Interviewer: What surface does this minibinder cover?

Designer: A largely hydrophobic patch of helices, strands and loops on a STAS/SEC14 domain-containing protein from Flavobacteriaceae. Every structure and effect on binding here is computed rather than measured, resting on a model's assessment of the interface.

Interviewer: The target sequence is: MKVYQGEYLSIAFEEENNRFINFWNSTPKDLASFKNELLNYLESLKKFNPTQIIWLQQNFTHQIDNSTKLWVEENILKPRFKAGYVKVDKDGFHPIAFVVGKDVLSHMEVMGVFDEPNPSVFKPKHFATEQDARNWLDHKLELAPQKNLKTEILYKGLDANGKAII

The two-helix binder, our initial template, is: MRRLSYEDFKRDMSDYSEAVLRRARRRLRALAASSSSSSSSSELSRRIIRRVEILLDLRRIFA

Structure prediction before any mutation:
């Protein structure tokens, strides 16, 4: 269900998943348009208070200067957290997925962006495609608790071809 | 409902990007220098570095 449509940003709410899909259609041409889109994002957060966020960023191509980053901190981020519009899911997480495209993701991997663990309730993670982000969110916590026991249990239920064993 | 801290968010999203950007810039410059590439290839490398920096910065400011 689309809950906001601006010139540069569109927001959909997936009620069944309590999830926002935030799509930058293109990069805002000026600062006032960028600020206005983010103010409407904040209003949408107040109304729906999602537990999961996907940012589709493949079309966002311009650097944001430091004064604008400070404006976002003071006018979007701080007010959101102060008011409590950061709801956790049943497992205690508020995951944020960033969809950046295959080429950008591959370069982030070469750069070692993902070499260190990031134990956060926000679980920030970058993906090549929206579907990869959705798969990650739908499986919830596949990254943390899958060391030995879950993998062993899963394979006991399947043969070498991936079929169930009776 | 448990209230999450902006200070925890800022820490979790911010420190990671600056250290990563510094390491990434060094790695990509080394890759570009080892390639006896055309100006098109050098321009492509600079565009990708800038793209990565932009998107890591966006991680810091979008929650």
């Amino acid at each position: 269900m689309k809950v906001y449509q601006g010139e540069y940003l569109s927001i959909a709410f997936e009620e069944e998943n309590n999830r926002f899909i935030n799509f930058w259609n293109s990069t805002p041409k000026d600062l006032a348009s960028f600020k206005n889109e983010l103010l409407n994002y904040l209003e949408s957060l107040k109304k729906f208070n999602p537990t999961q966020i996907i940012w589709l960023q493949q079309n966002f191509t311009h650097q944001i200067d430091n004064s604008t980053k400070l404006w976002v901190e003071e006018n979007i981020l701080k007010p959101r957290f102060k008011a409590g519009y950061v709801k956790v899911d049943k497992d205690g997480f508020h995951p944020i997925a960033f969809v950046v495209g295959k080429d950008v993701l591959s370069h982030m991997e070469v750069m070692g962006v993902f070499d260190e663990p990031n134990p956060s309730v926000f679980k920030p993670k970058h993906f090549a495609t929206e579907q990869d982000a959705r798969n990650w969110l739908d499986h919830k916590l596949e990254l943390a608790p899958q060391k030995n026991l879950k993998t062993e249990i899963l394979y006991k239920g399947l043969d070498a071809n991936g079929k169930a064993i009776i | 409902m448990r209230r999450l801290s902006y200070e925890d968010f800022k820490r979790d999203m911010s420190d990671y990007s600056e250290a990563v950007l510094r390491r990434a810039r060094r790695r990509l410059r080394a890759l570009a220098a080892s390639s006896s590439s055309s100006s098109s290839s050098s321009e492509l490398s600079r565009r990708i570095i800038r793209r990565v920096e932009i998107l890591l910065d966006l991680r810091r400011i979008f929650a």

What does S5T/L58W do to it?

Designer: In the binder's opening loop, Ser5 grazes target Phe81; in helix 2, Leu58 meets target Gln57, Phe60 and Ile64. Predicted affinity hardly changes. The tryptophan also reaches target Trp24, Phe34 and Trp55, but binder Leu55 loses target Val104, perhaps offsetting that. The template stays.

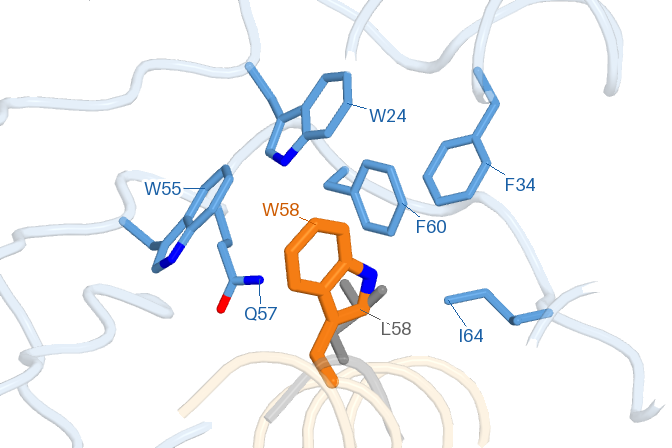
L58W beside target Trp24, Phe34 and Trp55, with the old side chain gray, the new one orange and target residues blue. The close-ups each come from a single predicted structure, whose polar contacts are dashed; some don't hold up in repeat predictions, and the text doesn't count them.

Interviewer: And F9V/A63E?

Designer: Binder Phe9, in helix 1, rests against target Leu77, Phe81 and Phe122, while the backbone of the binder's terminal Ala63 hydrogen-bonds to target Tyr41 and Arg80. The calculation disfavors this design. No reliable pose emerges, so lost aromatic packing or a buried charge are only guesses.

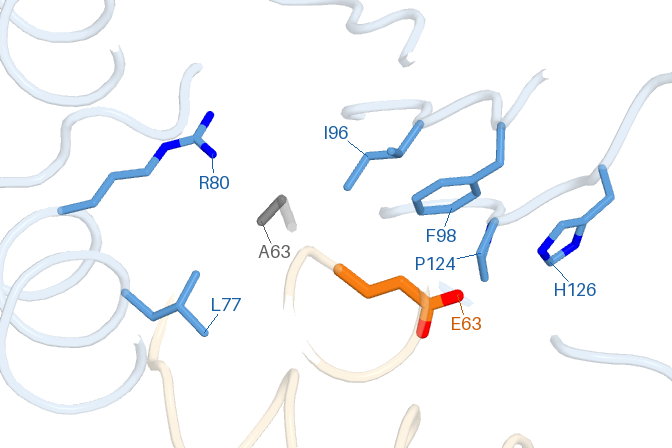
A63E, laid onto the template's pose, near target Leu77, Arg80 and Ile96.

Interviewer: What about R3H/L56F?

Designer: Binder Arg3 hydrogen-bonds to target Lys82's backbone, and binder Leu56 touches target Met108 and Val113. The calculation is indifferent. The histidine finds no stable partner and the phenylalanine adds target His126, possibly an even trade.

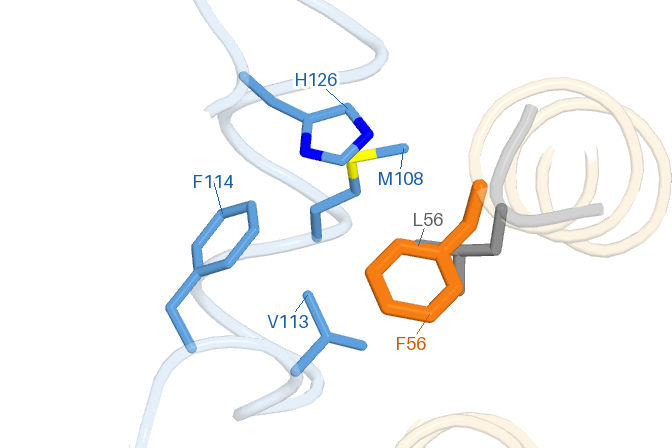
L56F with target Met108, Val113 and His126.

Interviewer: How does R3V/R59A fare?

Designer: It replaces that same Arg3 and helix 2's Arg59, which lies against target Phe98, Pro124 and His126. This design is predicted to bind much more tightly and becomes the template. The valine has no lasting contact, and the alanine keeps only Phe98. However, binder Asp12 gains a hydrogen bond to target Val121's backbone, and binder Tyr16 reaches Pro124. Removing a long, charged side chain may let helix 1 settle closer.

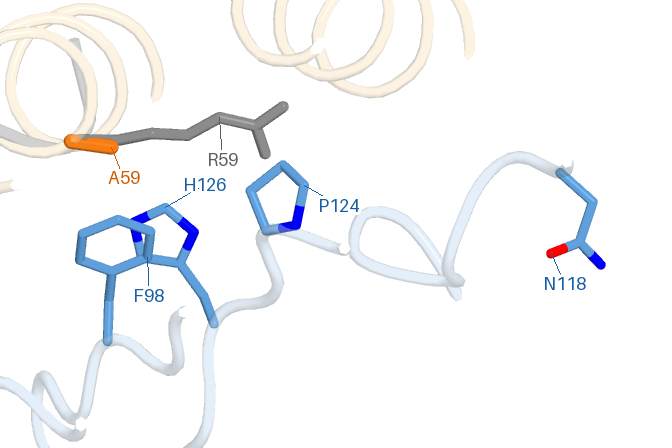
R59A with target Phe98, Pro124 and His126.

Interviewer: What happens with D57A/I61V?

Designer: In helix 2, Asp57 forms a salt bridge with target Lys69, and Ile61 contacts target Ile64, Lys69 and Val72. Expected affinity is about the same, so neither mutation is kept. The bridge and the Ile64 contact disappear, suggesting they contribute little.

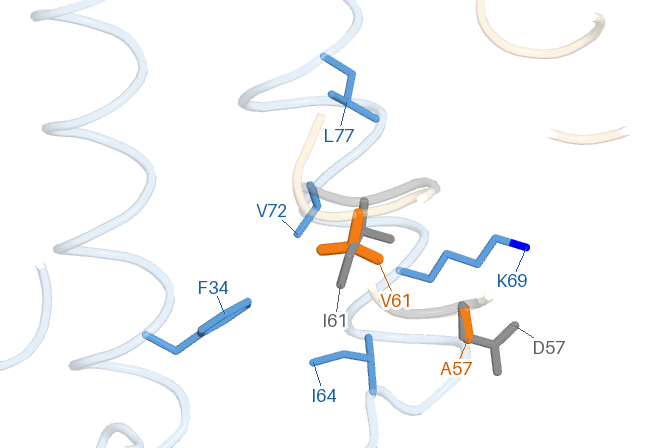
D57A/I61V with target Ile64, Lys69 and Val72.

Interviewer: And A59R/F62M?

Designer: Binder Ala59 touches target Phe98, and binder Phe62 sits among target Trp24, Phe34, Trp55 and Phe60. The pair is expected to reduce affinity sharply. Methionine keeps much of that aromatic pocket but loses a backbone hydrogen bond to Trp55. Arginine reclaims target Pro124 and His126 while binder Tyr16 loses Pro124, consistent with competition for space.

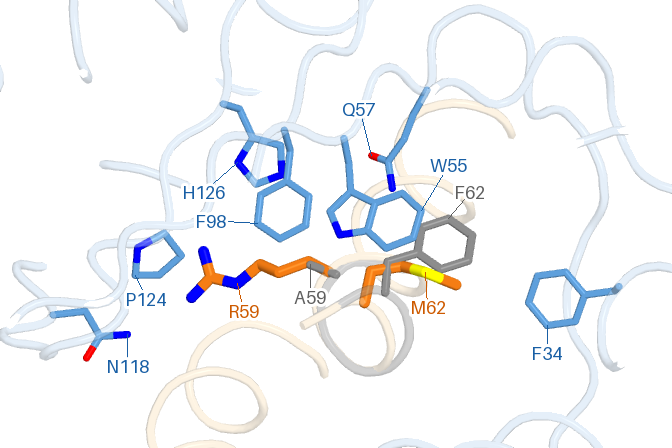
A59R/F62M with target Phe34, Trp55, Phe98 and Pro124.

Interviewer: What of D8G/A59K?

Designer: Binder Asp8 only brushes target Phe122, and binder Ala59 again starts against target Phe98. The design is strongly disfavored by the calculation. Lysine extends to target Pro124 and His126, the pose shifts, and binder Tyr16 loses packing. Crowding seems likely again, though glycine could also destabilize helix 1.

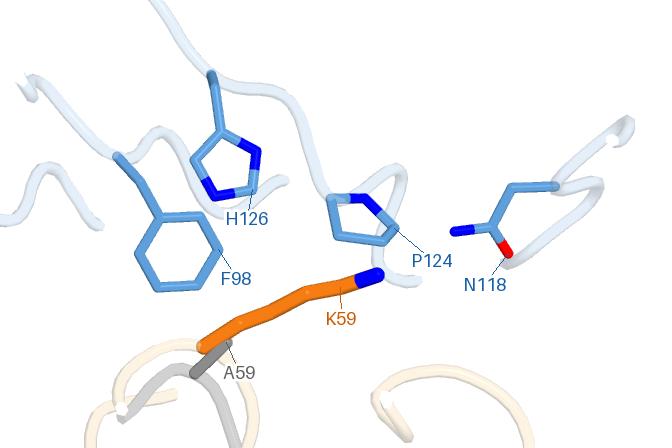
A59K with target Phe98, Pro124 and His126.

Interviewer: How about L4F/L58S?

Designer: Binder Leu4 nestles among target Val86, Val88, Val121 and Phe122; binder Leu58 meets target Phe60 and Ile64. Much weaker binding is predicted. In a shifted pose, the phenylalanine keeps only Val88 and Val121, while serine hydrogen-bonds to target Gln57 but loses Ile64. Poorer hydrophobic fit at either site could be responsible.

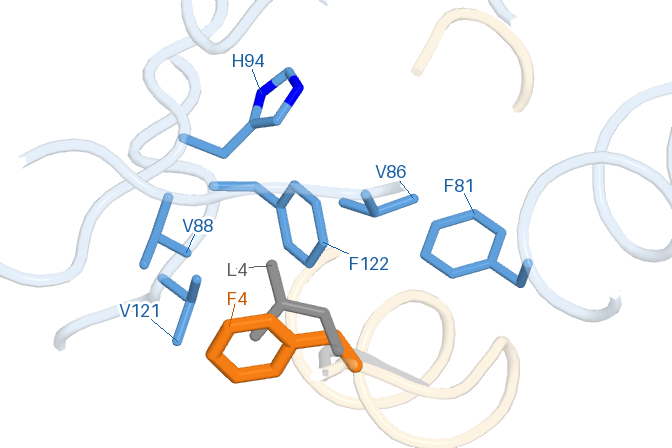
L4F with target Val86, Val88, Val121 and Phe122.

Interviewer: And D12W/L28E?

Designer: Binder Asp12 hydrogen-bonds to target Ser120 and the backbone of Val121 and Phe122; binder Leu28 has no consistent partner. These mutations are expected to hurt badly. The binder cannot be placed with confidence, but tryptophan plausibly disrupts that polar network.

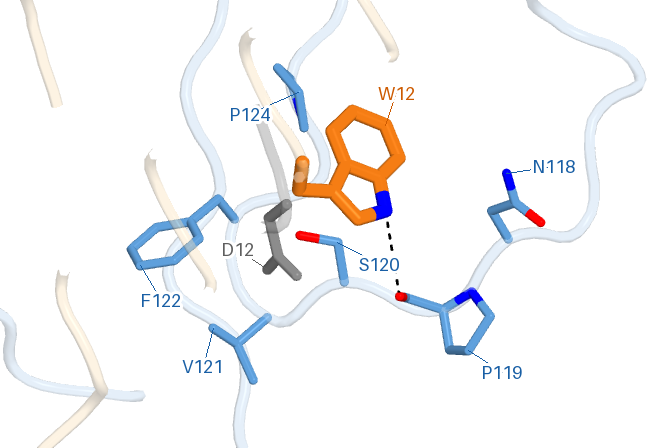
D12W with target Ser120, Val121 and Phe122.

Interviewer: What does M1G/R51T do?

Designer: Binder Met1 has no stable contact, and helix 2's Arg51 just grazes target Val104. The design is favored by the calculation and becomes the template. Glycine and threonine engage the target just as little, so the contacts don't explain the gain.

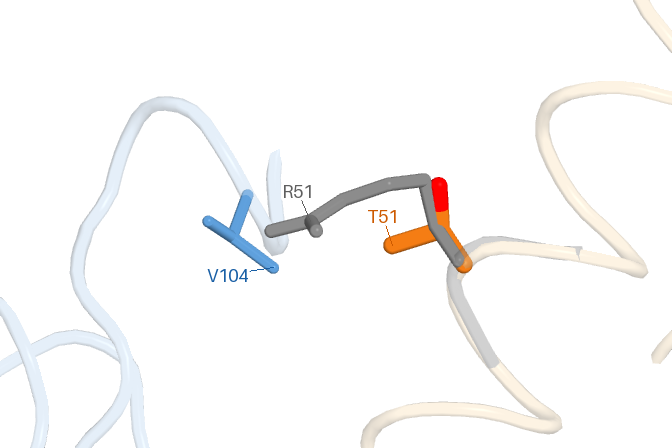
R51T near target Val104.

Interviewer: What about S5T/A19R?

Designer: Binder Ser5 skims target Phe81, and helix 1's Ala19 has no regular partner. No real change in affinity is predicted, and the template stands. Threonine behaves like serine, and arginine only brushes target Glu116 and Asn118, probably too lightly to matter.

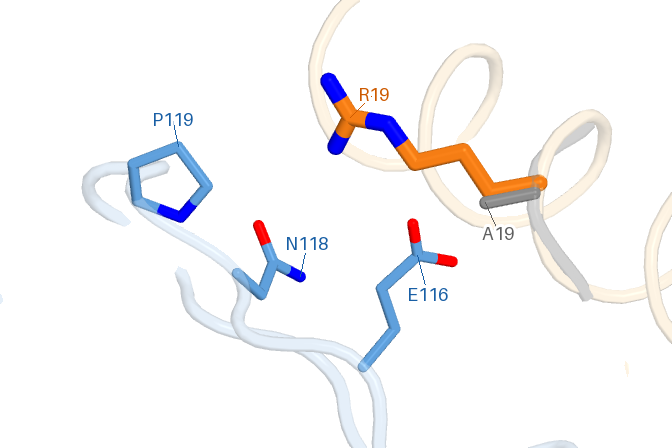
A19R near target Glu116 and Asn118.

Interviewer: And F9H/Y16H?

Designer: Binder Phe9 contacts target Phe81 and Phe122. Binder Tyr16 lies along target Pro124, Lys125 and His126, hydrogen-bonding to the last. This design is predicted to bind far more weakly. His9 keeps both aromatic partners, but His16 touches only target Asn118. Histidine may be too short to replace the tyrosine.

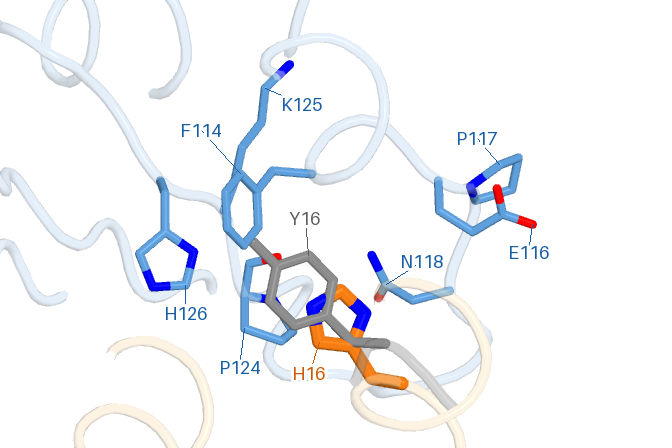
Y16H with target Asn118, Pro124, Lys125 and His126.

Interviewer: How does F9H/L44Y fare?

Designer: It changes that same Phe9 and helix 2's Leu44, which lacks a steady contact. The pair is expected to reduce affinity. Tyrosine hydrogen-bonds to target His107, and histidine retains target Phe81 and Phe122, but binder Asp12 loses its bonds to the target backbone. A polar ring at position 9 may unsettle that neighborhood.

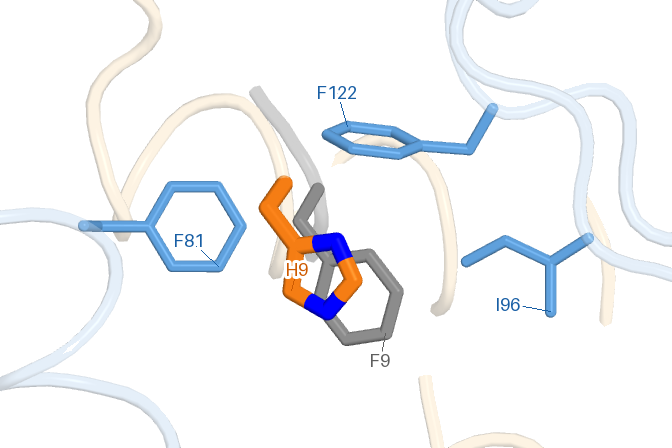
F9H with target Phe81, Ile96 and Phe122.

Interviewer: And F9H/L58W?

Designer: Binder Phe9 starts against those two target phenylalanines, and binder Leu58 against target Phe60 and Ile64. The calculation disfavors the combination. Histidine adds a hydrogen bond to target Ser120; tryptophan contacts target Gln57, Phe60 and Val100 and bonds to His62's backbone. Every design containing F9H falls behind, which implicates it without isolating it.

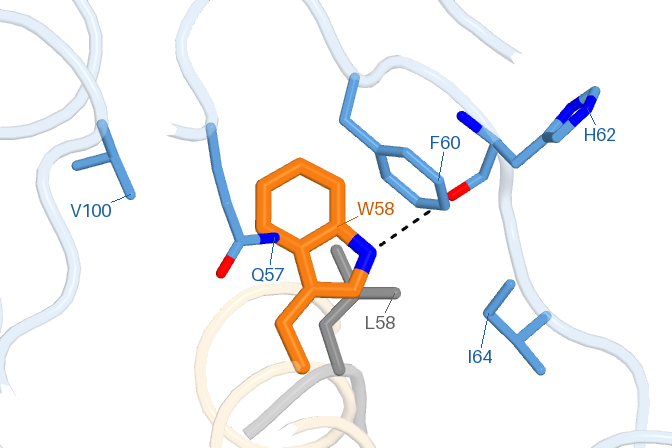
L58W with target Gln57, Phe60, His62 and Val100.

Interviewer: What happens with L4I/R60F?

Designer: Binder Leu4 occupies its valine-rich patch, and helix 2's Arg60 scarcely reaches target Leu77. A large loss of affinity is expected. Isoleucine loses target Val86, phenylalanine settles on Leu77, and binder Ala63 loses its hydrogen bond to target Tyr41. Either altered branching or added bulk might disturb the fit.

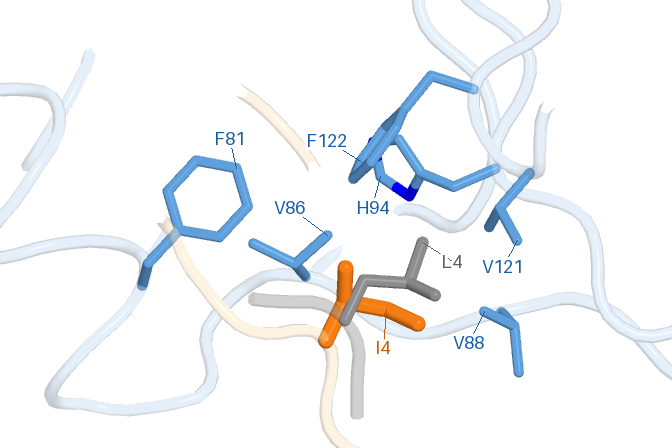
L4I with target Val86, Val88, Val121 and Phe122.

Interviewer: What of L55M/A63I?

Designer: Binder Leu55 touches target Val100, Val104 and His126, and binder Ala63 bonds through its backbone to target Tyr41 and Arg80. The mutations are expected to hurt considerably. Methionine exchanges His126 for target Met108. Isoleucine keeps the bonds and adds target Ile96 and Phe122, while binder Leu4 and Asp12 lose interactions with Phe122. The larger terminus may crowd that target loop.

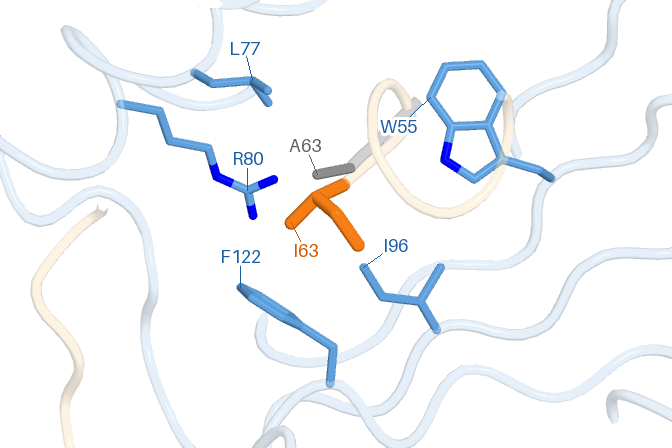
A63I with target Arg80, Ile96 and Phe122.

Interviewer: How about Y16L/R27A?

Designer: In helix 1, Tyr16 spans target Pro124 to His126, and Arg27 leans on target Met111 and hydrogen-bonds to its backbone. Binding is predicted to be much weaker. Leucine retains only Pro124 and alanine holds nothing steadily, so both losses may contribute.

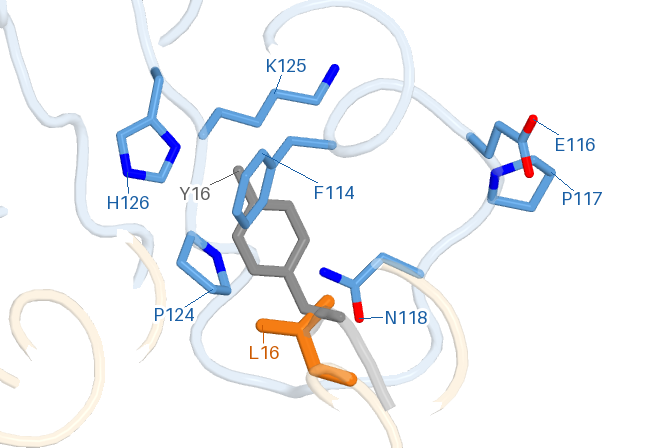
Y16L with target Pro124, Lys125 and His126.

Interviewer: And Y6L/D12E?

Designer: Binder Tyr6 contacts target Glu73, Leu77, Lys78 and Phe81, hydrogen-bonding to Glu73; binder Asp12 bonds to the backbone of target Val121 and Phe122. The calculation shows no clear preference, leaving the template unchanged. Leucine keeps the packing without the hydrogen bond, and glutamate preserves the backbone bonds and adds one to target Ser120. Both apparently retain what matters.

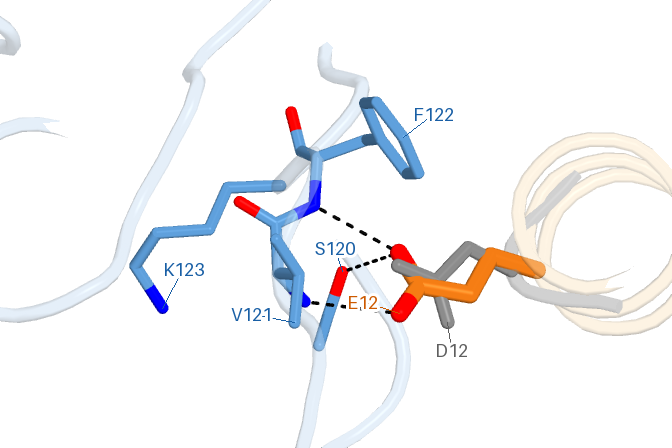
D12E with target Ser120, Val121 and Phe122.

Interviewer: Which design comes out best overall?

Designer: The one carrying M1G/R3V/R51T/R59A. It has a confidently modelled interface and is predicted to bind much more tightly than the start. Its sequence is: GRVLSYEDFKRDMSDYSEAVLRRARRRLRALAASSSSSSSSSELSRRIIRTVEILLDLARIFA

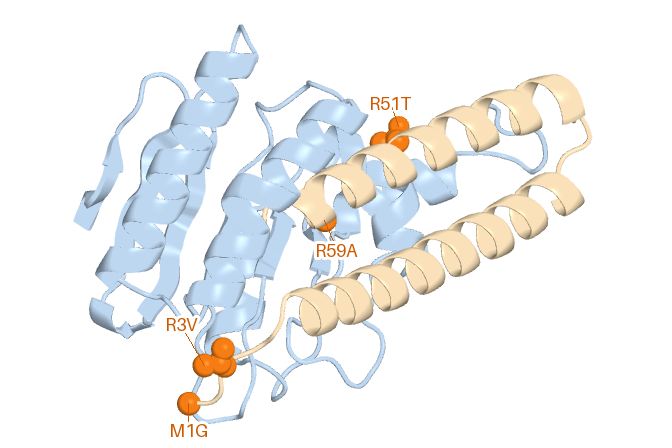
The final complex, with the target pale blue, the binder pale orange and side chains differing from the start as orange spheres.

Interviewer: So what does this target want from a binder?

Designer: The predictions favor well-fitted hydrophobic side chains: binder Leu4 in the target's valine patch, Phe9 against target Phe81 and Phe122, Leu55 and Leu58 along helix 2, and Phe62 in the aromatic pocket. They also favor aspartate or glutamate at binder position 12 to hydrogen-bond with the target loop, tyrosine at 16 to reach target His126, and a small alanine at 59 that seems to leave it room.

Because the mutations come in pairs, individual blame is uncertain. Still, the predictions argue against long, charged residues at binder position 59, smaller or more polar replacements at 9 and 16, reshaping Leu4, and bulk at 12 or 63. Extra contacts alone are not expected to help when they cost a neighbor its own.